# Fitting a nanobody to the helix and loops of a TfoX domain

The site on this TfoX N-terminal domain-containing protein from Comamonadaceae posed a problem of mixed chemistry. A helical stretch offered alanine and leucine surfaces interrupted by histidine and glutamate, while the neighbouring loops carried arginines. A binder had to cover the nonpolar patches without stranding the charges beside them. All structures and binding effects described here were inferred by computation, and none was observed experimentally.

Target sequence: MPARPLSDEALQLAAAVRDALAHRGDVEERTLFGCLAFMVDGKLCLGVKGDELLVRLPPQRHAEFQERQGAREMSPTGKMPGYFWVEPDGYATRTQWEAWLHEALAFNPLARATPARRQRPGARDAEV

Starting nanobody: QVQLVETGGGSVQAGDSLTLSCAASERISSIYAMGWYRQVPGKEREPVAALAVLTGSGNYADSVEGRFTISRDNAKNTMYLRMSSLKPEDTAVYYCAADFPIRSNGQYLYWGQGTQVTVSS

Predicted complex (target, then binder):
Amino acid sequence: MPARPLSDEALQLAAAVRDALAHRGDVEERTLFGCLAFMVDGKLCLGVKGDELLVRLPPQRHAEFQERQGAREMSPTGKMPGYFWVEPDGYATRTQWEAWLHEALAFNPLARATPARRQRPGARDAEV
Amino acid sequence: QVQLVETGGGSVQAGDSLTLSCAASERISSIYAMGWYRQVPGKEREPVAALAVLTGSGNYADSVEGRFTISRDNAKNTMYLRMSSLKPEDTAVYYCAADFPIRSNGQYLYWGQGTQVTVSS
């Protein structure tokens, strides 16, 4: 399958996220269907798709974040509360940018594991 | 170098309230996030509450939602955890922690020394 390069906007936004997380030793990057995901402490925290920032925020405060400039919920059916895409006009100022980072990083320790990895015994070989 | 000092722990009875304090040696406005963790001997530390420092927003583990409140006072450079309706299950050593940008050595989460909270039935 052909690799899909990130757009120039995505590369710039990813660089900004990397810079904001540069002090952390527990960040891993994953590519998920054209979205560059930043895993912090093994849990999805932030992401980049095109010029949009993905933020993972407290589900209990979903309605609050839905009202912020440039934010739209990731799942229109409501199945992923707390996940938002943020357009450039929602992170255009330093204050806006830092607010999203602070909220995502503050929530991250409390977040449930994503992708919902569970402790598993070794692969279950078929017992026949 | 960031230092965090917890105070306010002690022994109380179930149903009582207690407030923990975490004084920081550096301005907390430089910190991305602060929080409280707790640890019962033989178990891993677990997150209890977290504060997005710029916005002042508090977030909570399910086990304490509705009972605990995280807050801060920027002028005193101090974070608080107000714990109400305490249960014996809340007995633990409580640690404050900060996600503070560092300039060297790779340390990114700073921890206090811990304060014991004991809740008797």

Residues are numbered sequentially along each chain, without an antibody numbering scheme. Every edit was made to the nanobody, and each trial was compared with the baseline, the best design up to that point.

## CDR1 and its neighbours along the helix

The first trial, Ala33 to Pro in CDR1, gave a large predicted loss. The alanine had rested against the target's Ala106, and with proline the complex could not be modelled reliably. Proline restricts the backbone and removes an amide hydrogen, so it may have distorted the loop.

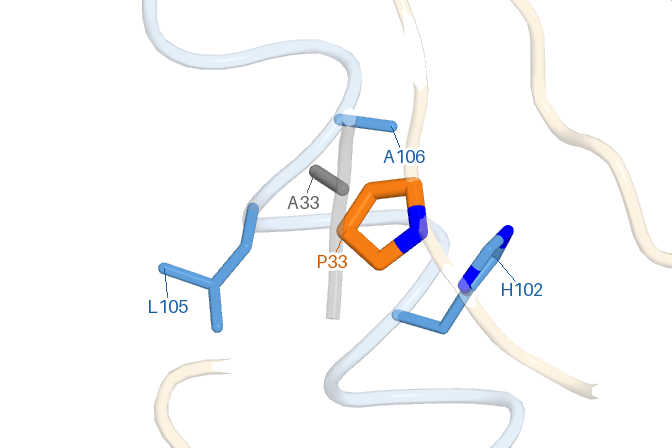
Ala33 to Pro near the target's His102, Leu105 and Ala106, with the old side chain gray, the new one orange and target residues blue. Only one of the repeated predictions is pictured each time, with dashes for its possible hydrogen bonds; only those that persist from model to model count as bonds in the text.

Ile31 to Leu, Tyr32 to Phe and Tyr108 to Ile were together predicted to be severely damaging. Ile31 had only grazed the target's His102, but Tyr32 had lain against the target's His23, His102 and Leu105, with a backbone hydrogen bond to His102. Tyr108, in CDR3, had covered the target loop from His23 to Asp26. No dependable arrangement emerged, and the blame could not be divided among the edits.

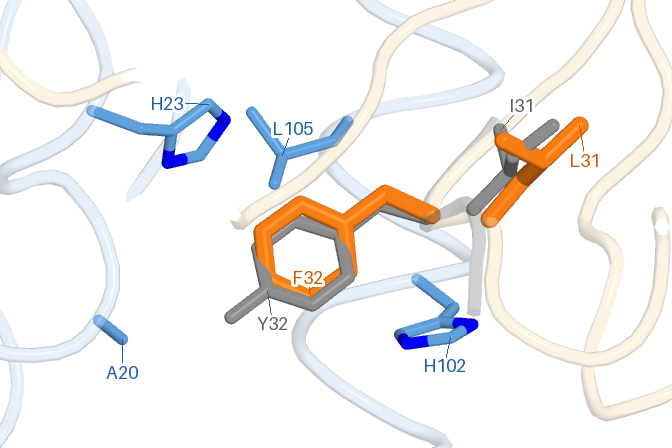
Tyr32 to Phe and Ile31 to Leu, with the target's Ala20, His23, His102 and Leu105.

A large predicted loss also followed Ala52 to Gly, Leu54 to Ile and Tyr108 to Phe. In CDR2, Ala52 had sat against the target's His102 and Glu103, and Leu54 against its Glu98, Ala99 and His102. Modest as they looked, these edits removed a methyl, moved a branch point and deleted a hydroxyl. Any might have mattered, since the variant could not be placed with confidence.

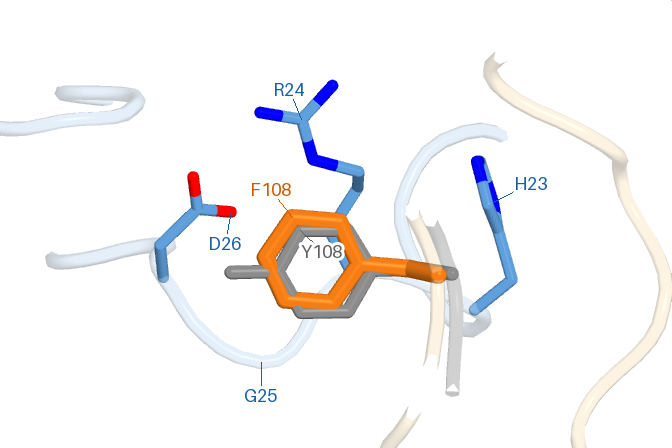
Tyr108 to Phe beside the target's His23, Arg24, Gly25 and Asp26.

Combining Ile31 to Phe, Tyr32 to Lys and Asp99 to Asn was predicted to be very damaging, and again left the binding geometry uncertain. Asp99 in CDR3 had formed a hydrogen bond to the target's His23 and a salt bridge with its Arg24. Neutral asparagine cannot supply that charge pairing, although the missing ring at position 32 or the added bulk at 31 could also have contributed.

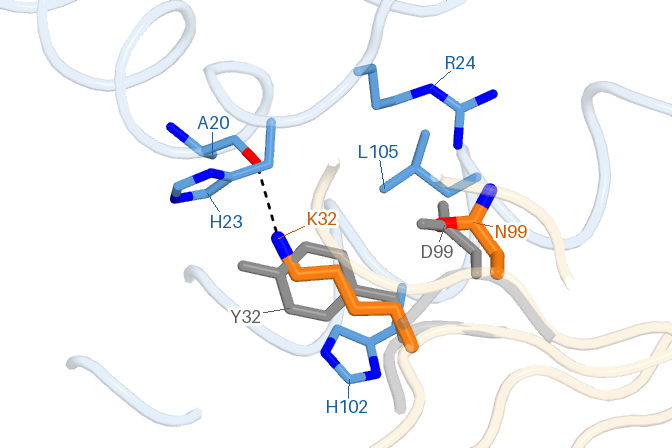
Tyr32 to Lys and Asp99 to Asn, with the target's Ala20, His23, Arg24, His102 and Leu105.

## CDR2 and CDR3 on either side of the site

Ala52 to Tyr, on its own, brought a large predicted loss. The alanine's fit against the target's His102 and Glu103 gave way to a complex with no trustworthy placement. The simplest inference was that so close an approach to the helix left no room for an aromatic ring.

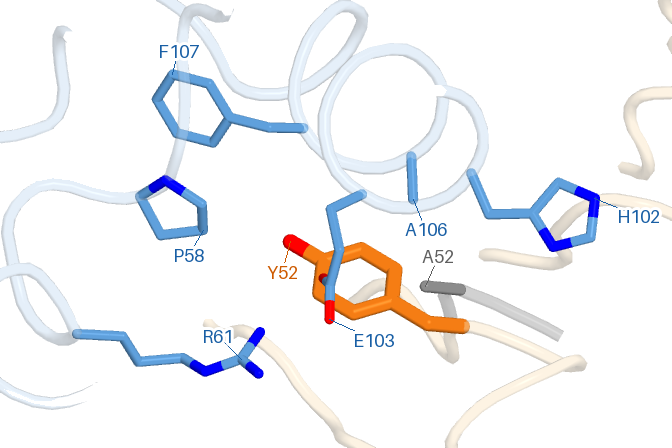
Ala52 to Tyr among the target's Pro58, Arg61, His102, Glu103, Ala106 and Phe107.

Gly58 to Ala was predicted to be damaging. The glycine had just brushed the target's Arg61, and the alanine made no consistent contact. So small a difference explained little; perhaps CDR2 needed a backbone shape that glycine adopts most easily.

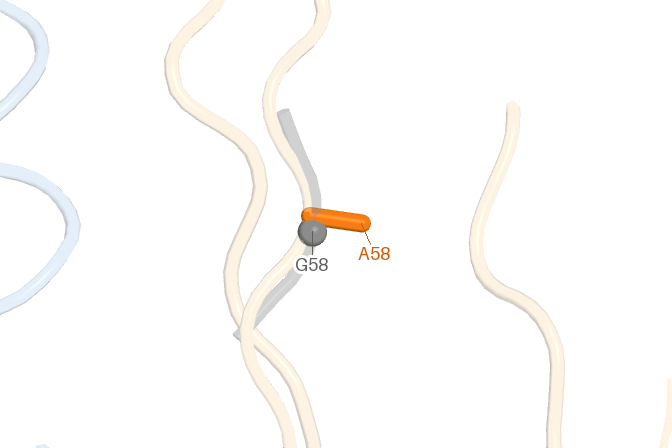
Gly58 to Ala, with no target residue close enough to be drawn.

Ser30 to Asn, Pro101 to Lys and Gln107 to Glu produced a predicted gain, and all three entered the baseline. Nanobody positions 30 and 107 had no lasting contact with the target before or after. Pro101 had leaned on the target's His23, whereas Lys101 reached a salt bridge with its Glu98. The nanobody's Tyr32 also acquired a hydrogen bond to the backbone of the target's Ala20. The new charge pair was a plausible contributor, but it was never tested alone.

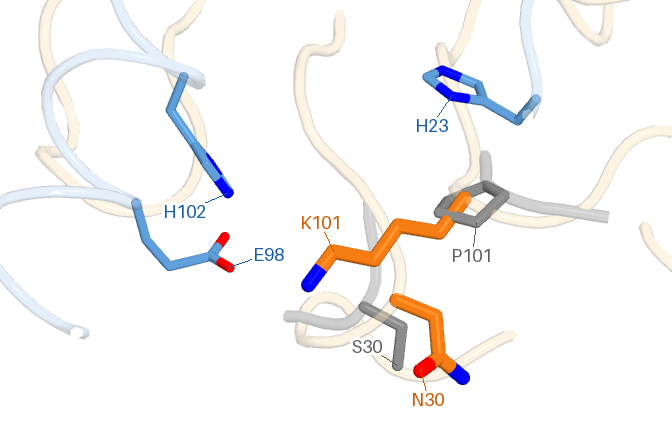
Pro101 to Lys and Ser30 to Asn, with the target's His23, Glu98 and His102.

Tyr32 to Phe, Asp99 to Tyr and Tyr108 to Asp came with a large predicted loss. Phenylalanine lacked the hydroxyl for the new bond to the target's Ala20, and tyrosine at 99 lacked the charge to pair with its Arg24. Aspartate at 108 replaced a broad ring with an acid near the target's Asp26. With no reliable model of the complex, these remained possible causes only.

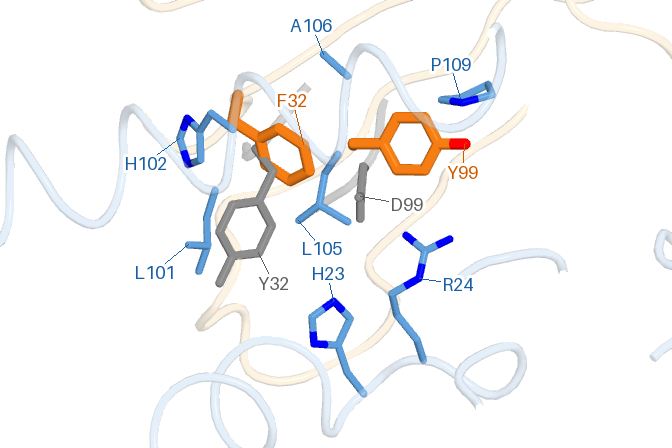
Tyr32 to Phe and Asp99 to Tyr, with the target's His23, Arg24, Leu101, His102, Leu105, Ala106 and Pro109.

Gly58 to Arg was predicted to be severely damaging. Like alanine, arginine lost the glycine's faint contact with the target's Arg61 and found no replacement. Charge repulsion could not account for the alanine result, so a need for glycine's flexibility or small size fitted the pair better.

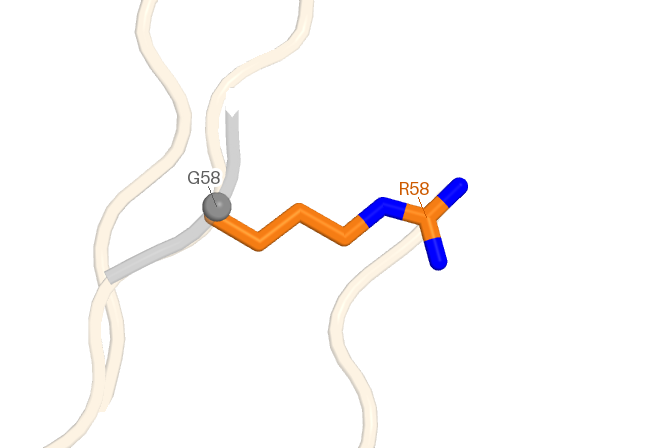
Gly58 to Arg, with no target residue near enough to appear.

Next door, Asn59 to Pro was predicted to be tolerated, with no real change, and the baseline kept asparagine. Asn59 had touched the target's Pro58 and hydrogen-bonded to its Arg61. Proline gave up that bond but nestled against the target's Pro58, Phe107 and Leu110, so nonpolar contact apparently compensated for the polar one.

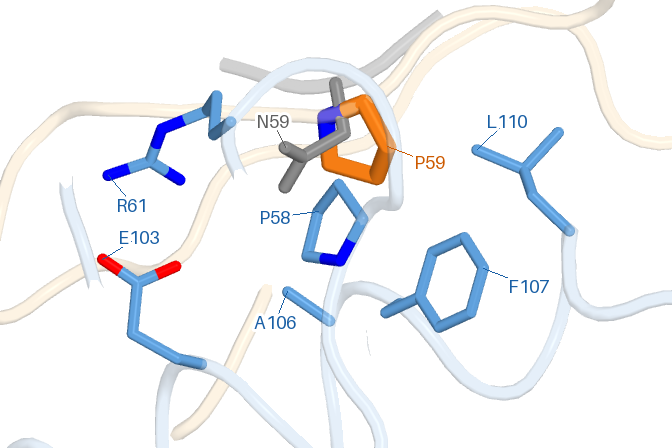
Asn59 to Pro near the target's Pro58, Arg61, Glu103, Ala106, Phe107 and Leu110.

## The helical face and its rim

Ala33 to Tyr with Phe100 to Tyr was predicted to be advantageous, and the pair was carried forward. Where alanine had reached only the target's Ala106, Tyr33 spread across its Leu105, Ala106 and Pro109, a nonpolar patch well suited to a ring. In CDR3, a glancing contact between Phe100 and the target's His23 became a backbone hydrogen bond from Tyr100. Either edit, or both, could have supplied the gain.

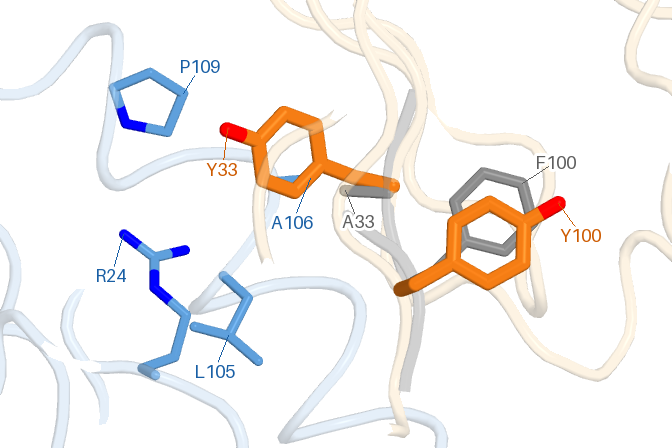
Ala33 to Tyr and Phe100 to Tyr, with the target's Arg24, Leu105, Ala106 and Pro109.

Tyr32 to Arg, Tyr33 to Gln and Ile102 to Phe led to a large predicted loss. Arg32 kept most of the tyrosine's contacts and added a salt bridge with the target's Glu98, but left its His23. Gln33 hydrogen-bonded to the target's Arg24 and the backbone of its Leu105, while losing touch with its Ala106. Phe102 dropped the isoleucine's light contact with the target's His23, and a hydrogen bond from the nanobody's Lys101 to the target's His102 disappeared. The added polar bonds seemed a poor exchange for aromatic packing, though no edit was isolated.

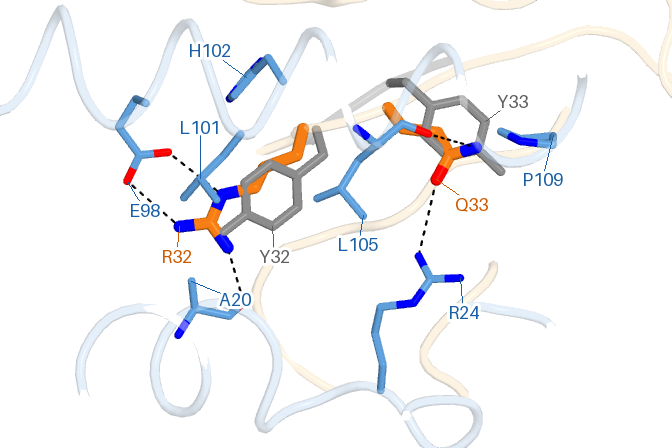
Tyr32 to Arg and Tyr33 to Gln, with the target's Ala20, Arg24, Glu98, Leu101, His102, Leu105 and Pro109.

The single edit Ile31 to Ser yielded a predicted gain and joined the baseline. Both residues merely skimmed the target's His102, and the hydrogen bond from the nanobody's Lys101 to that histidine was lost here too, so the contacts did not explain the result. A small polar side chain may simply have suited this edge of CDR1 better than a bulky hydrophobic one.

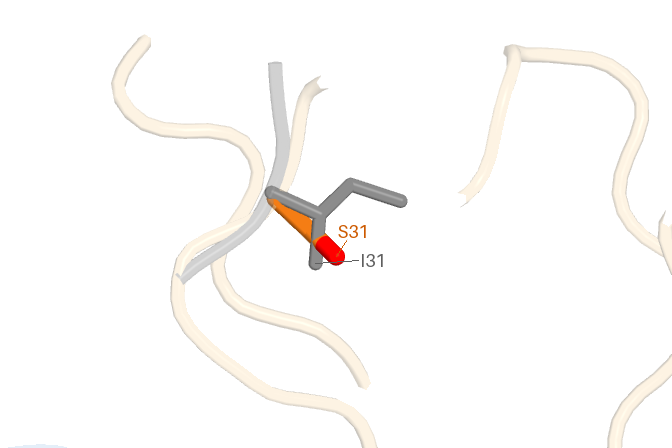
Ile31 to Ser, with no target residue within drawing distance.

Tyr33 to Lys and Ala52 to Pro were jointly predicted to be very damaging, and no credible complex emerged. Lysine would have put a charge where the ring had covered the target's Leu105, Ala106 and Pro109. Proline would have constrained CDR2 just where it met the target's His102 and Glu103.

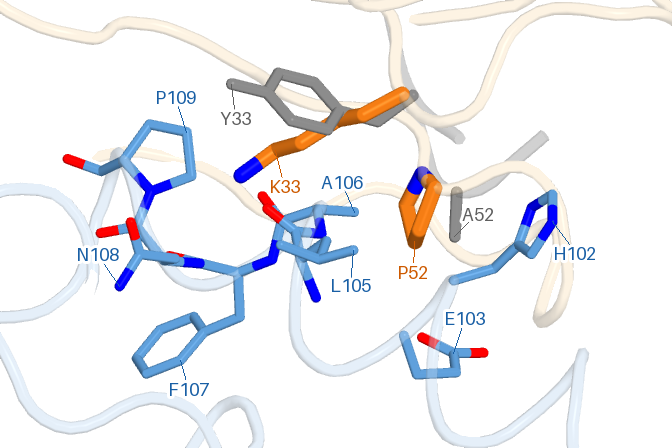
Tyr33 to Lys and Ala52 to Pro, laid onto the earlier design's pose, with the target's His102, Glu103 and Leu105 through Pro109.

A predicted loss accompanied Leu51 to Phe, Ile102 to Tyr and Tyr108 to Lys. Position 51 stayed in marginal contact with the target's Ala106. Tyr102 exchanged a slight touch on the target's His23 for a hydrogen bond to its Glu98, and Lys101 regained its bond to the target's His102. However, Lys108 met only Asp26 of the target loop that tyrosine had covered. The nanobody's Asn59 and Asp99 also lost their packing against the target's Pro58 and His23, respectively. Reduced coverage may have outweighed the new bonds.

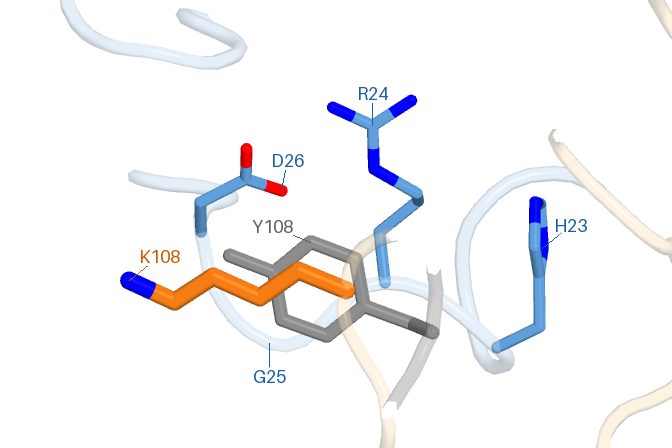
Tyr108 to Lys beside the target's His23, Arg24, Gly25 and Asp26.

Val53 to Ser was predicted to be essentially neutral and was not retained. Either residue only grazed the target's His102, suggesting that this CDR2 side chain contributed little to the interface.

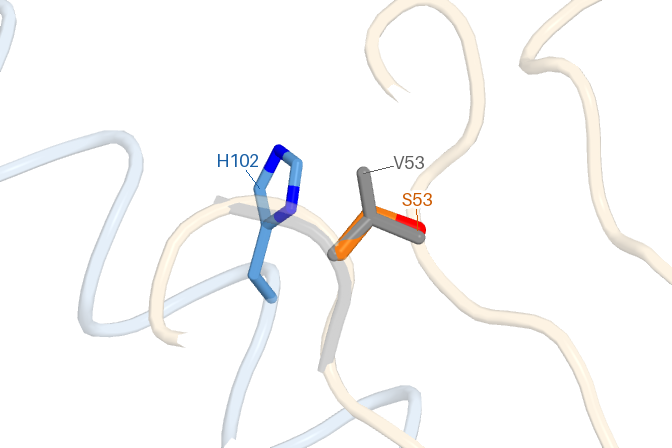
Val53 to Ser next to the target's His102.

Tyr32 to Arg with Leu54 to Val gave a large predicted loss. Arg32 still lay against the target's Ala20, His102 and Leu105, but lacked the hydrogen bond to Ala20 and the contacts with the target's His23 and Leu101. Val54 kept the leucine's partners, while the nanobody's Tyr108 slipped off the target's Gly25. The changes pointed toward position 32, although the shorter valine could not be excluded.

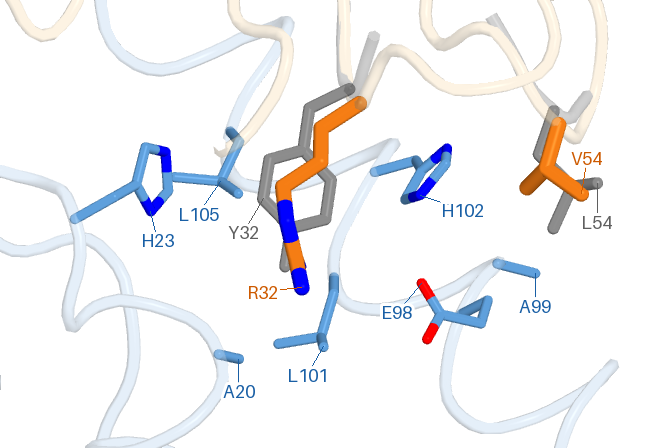
Tyr32 to Arg and Leu54 to Val, with the target's Ala20, His23, Glu98, Ala99, Leu101, His102 and Leu105.

## The interface as a whole

The best design carried Ser30 to Asn, Ile31 to Ser, Ala33 to Tyr, Phe100 to Tyr, Pro101 to Lys and Gln107 to Glu. Together these gave a large predicted gain over the start, with a confidently modelled interface.

Final nanobody: QVQLVETGGGSVQAGDSLTLSCAASERISNSYYMGWYRQVPGKEREPVAALAVLTGSGNYADSVEGRFTISRDNAKNTMYLRMSSLKPEDTAVYYCAADYKIRSNGEYLYWGQGTQVTVSS

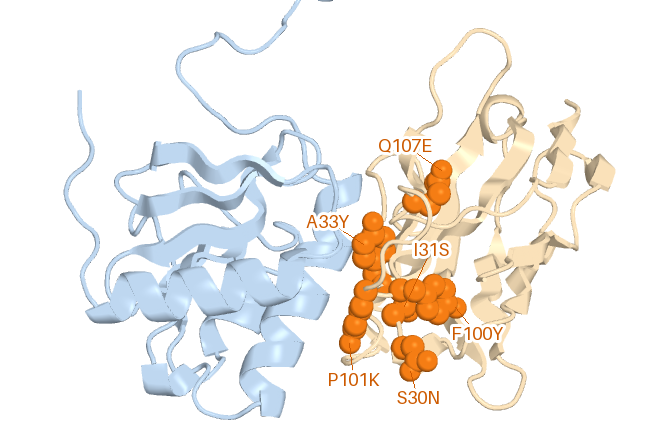
The final complex, with the target pale blue, the binder pale orange and side chains that differ from the start shown as orange spheres.

The predictions favored aromatic cover for the helix, with nanobody Tyr32 over the target's His23, Leu101, His102 and Leu105, and Tyr33 over its Leu105, Ala106 and Pro109. Beside them, CDR2 fitted with a small Ala52 and a nonpolar Leu54, while its Thr55, Ser57 and Asn59 offered hydrogen bonds to the target's Glu103 or Arg61. Framework Pro47 covered the target's Pro109 and Leu110, and framework Asp62 paired with its Arg112, though neither was varied.

At the target's His23 to Asp26 loop, the favored designs kept an acid at nanobody position 99 and a tyrosine at 108. Every trial that replaced Tyr32, Asp99 or Tyr108 gave a predicted loss, but always alongside other edits. The Lys101 salt bridge was absent from the final model's main contacts, making it a less secure lesson.

Single edits gave the clearest guidance: the predictions favored serine over isoleucine at nanobody position 31 and keeping glycine at 58, and they disfavored proline at 33 and a bulky ring at 52. More tentatively, they argued against trading broad aromatic contact for extra hydrogen bonds or salt bridges.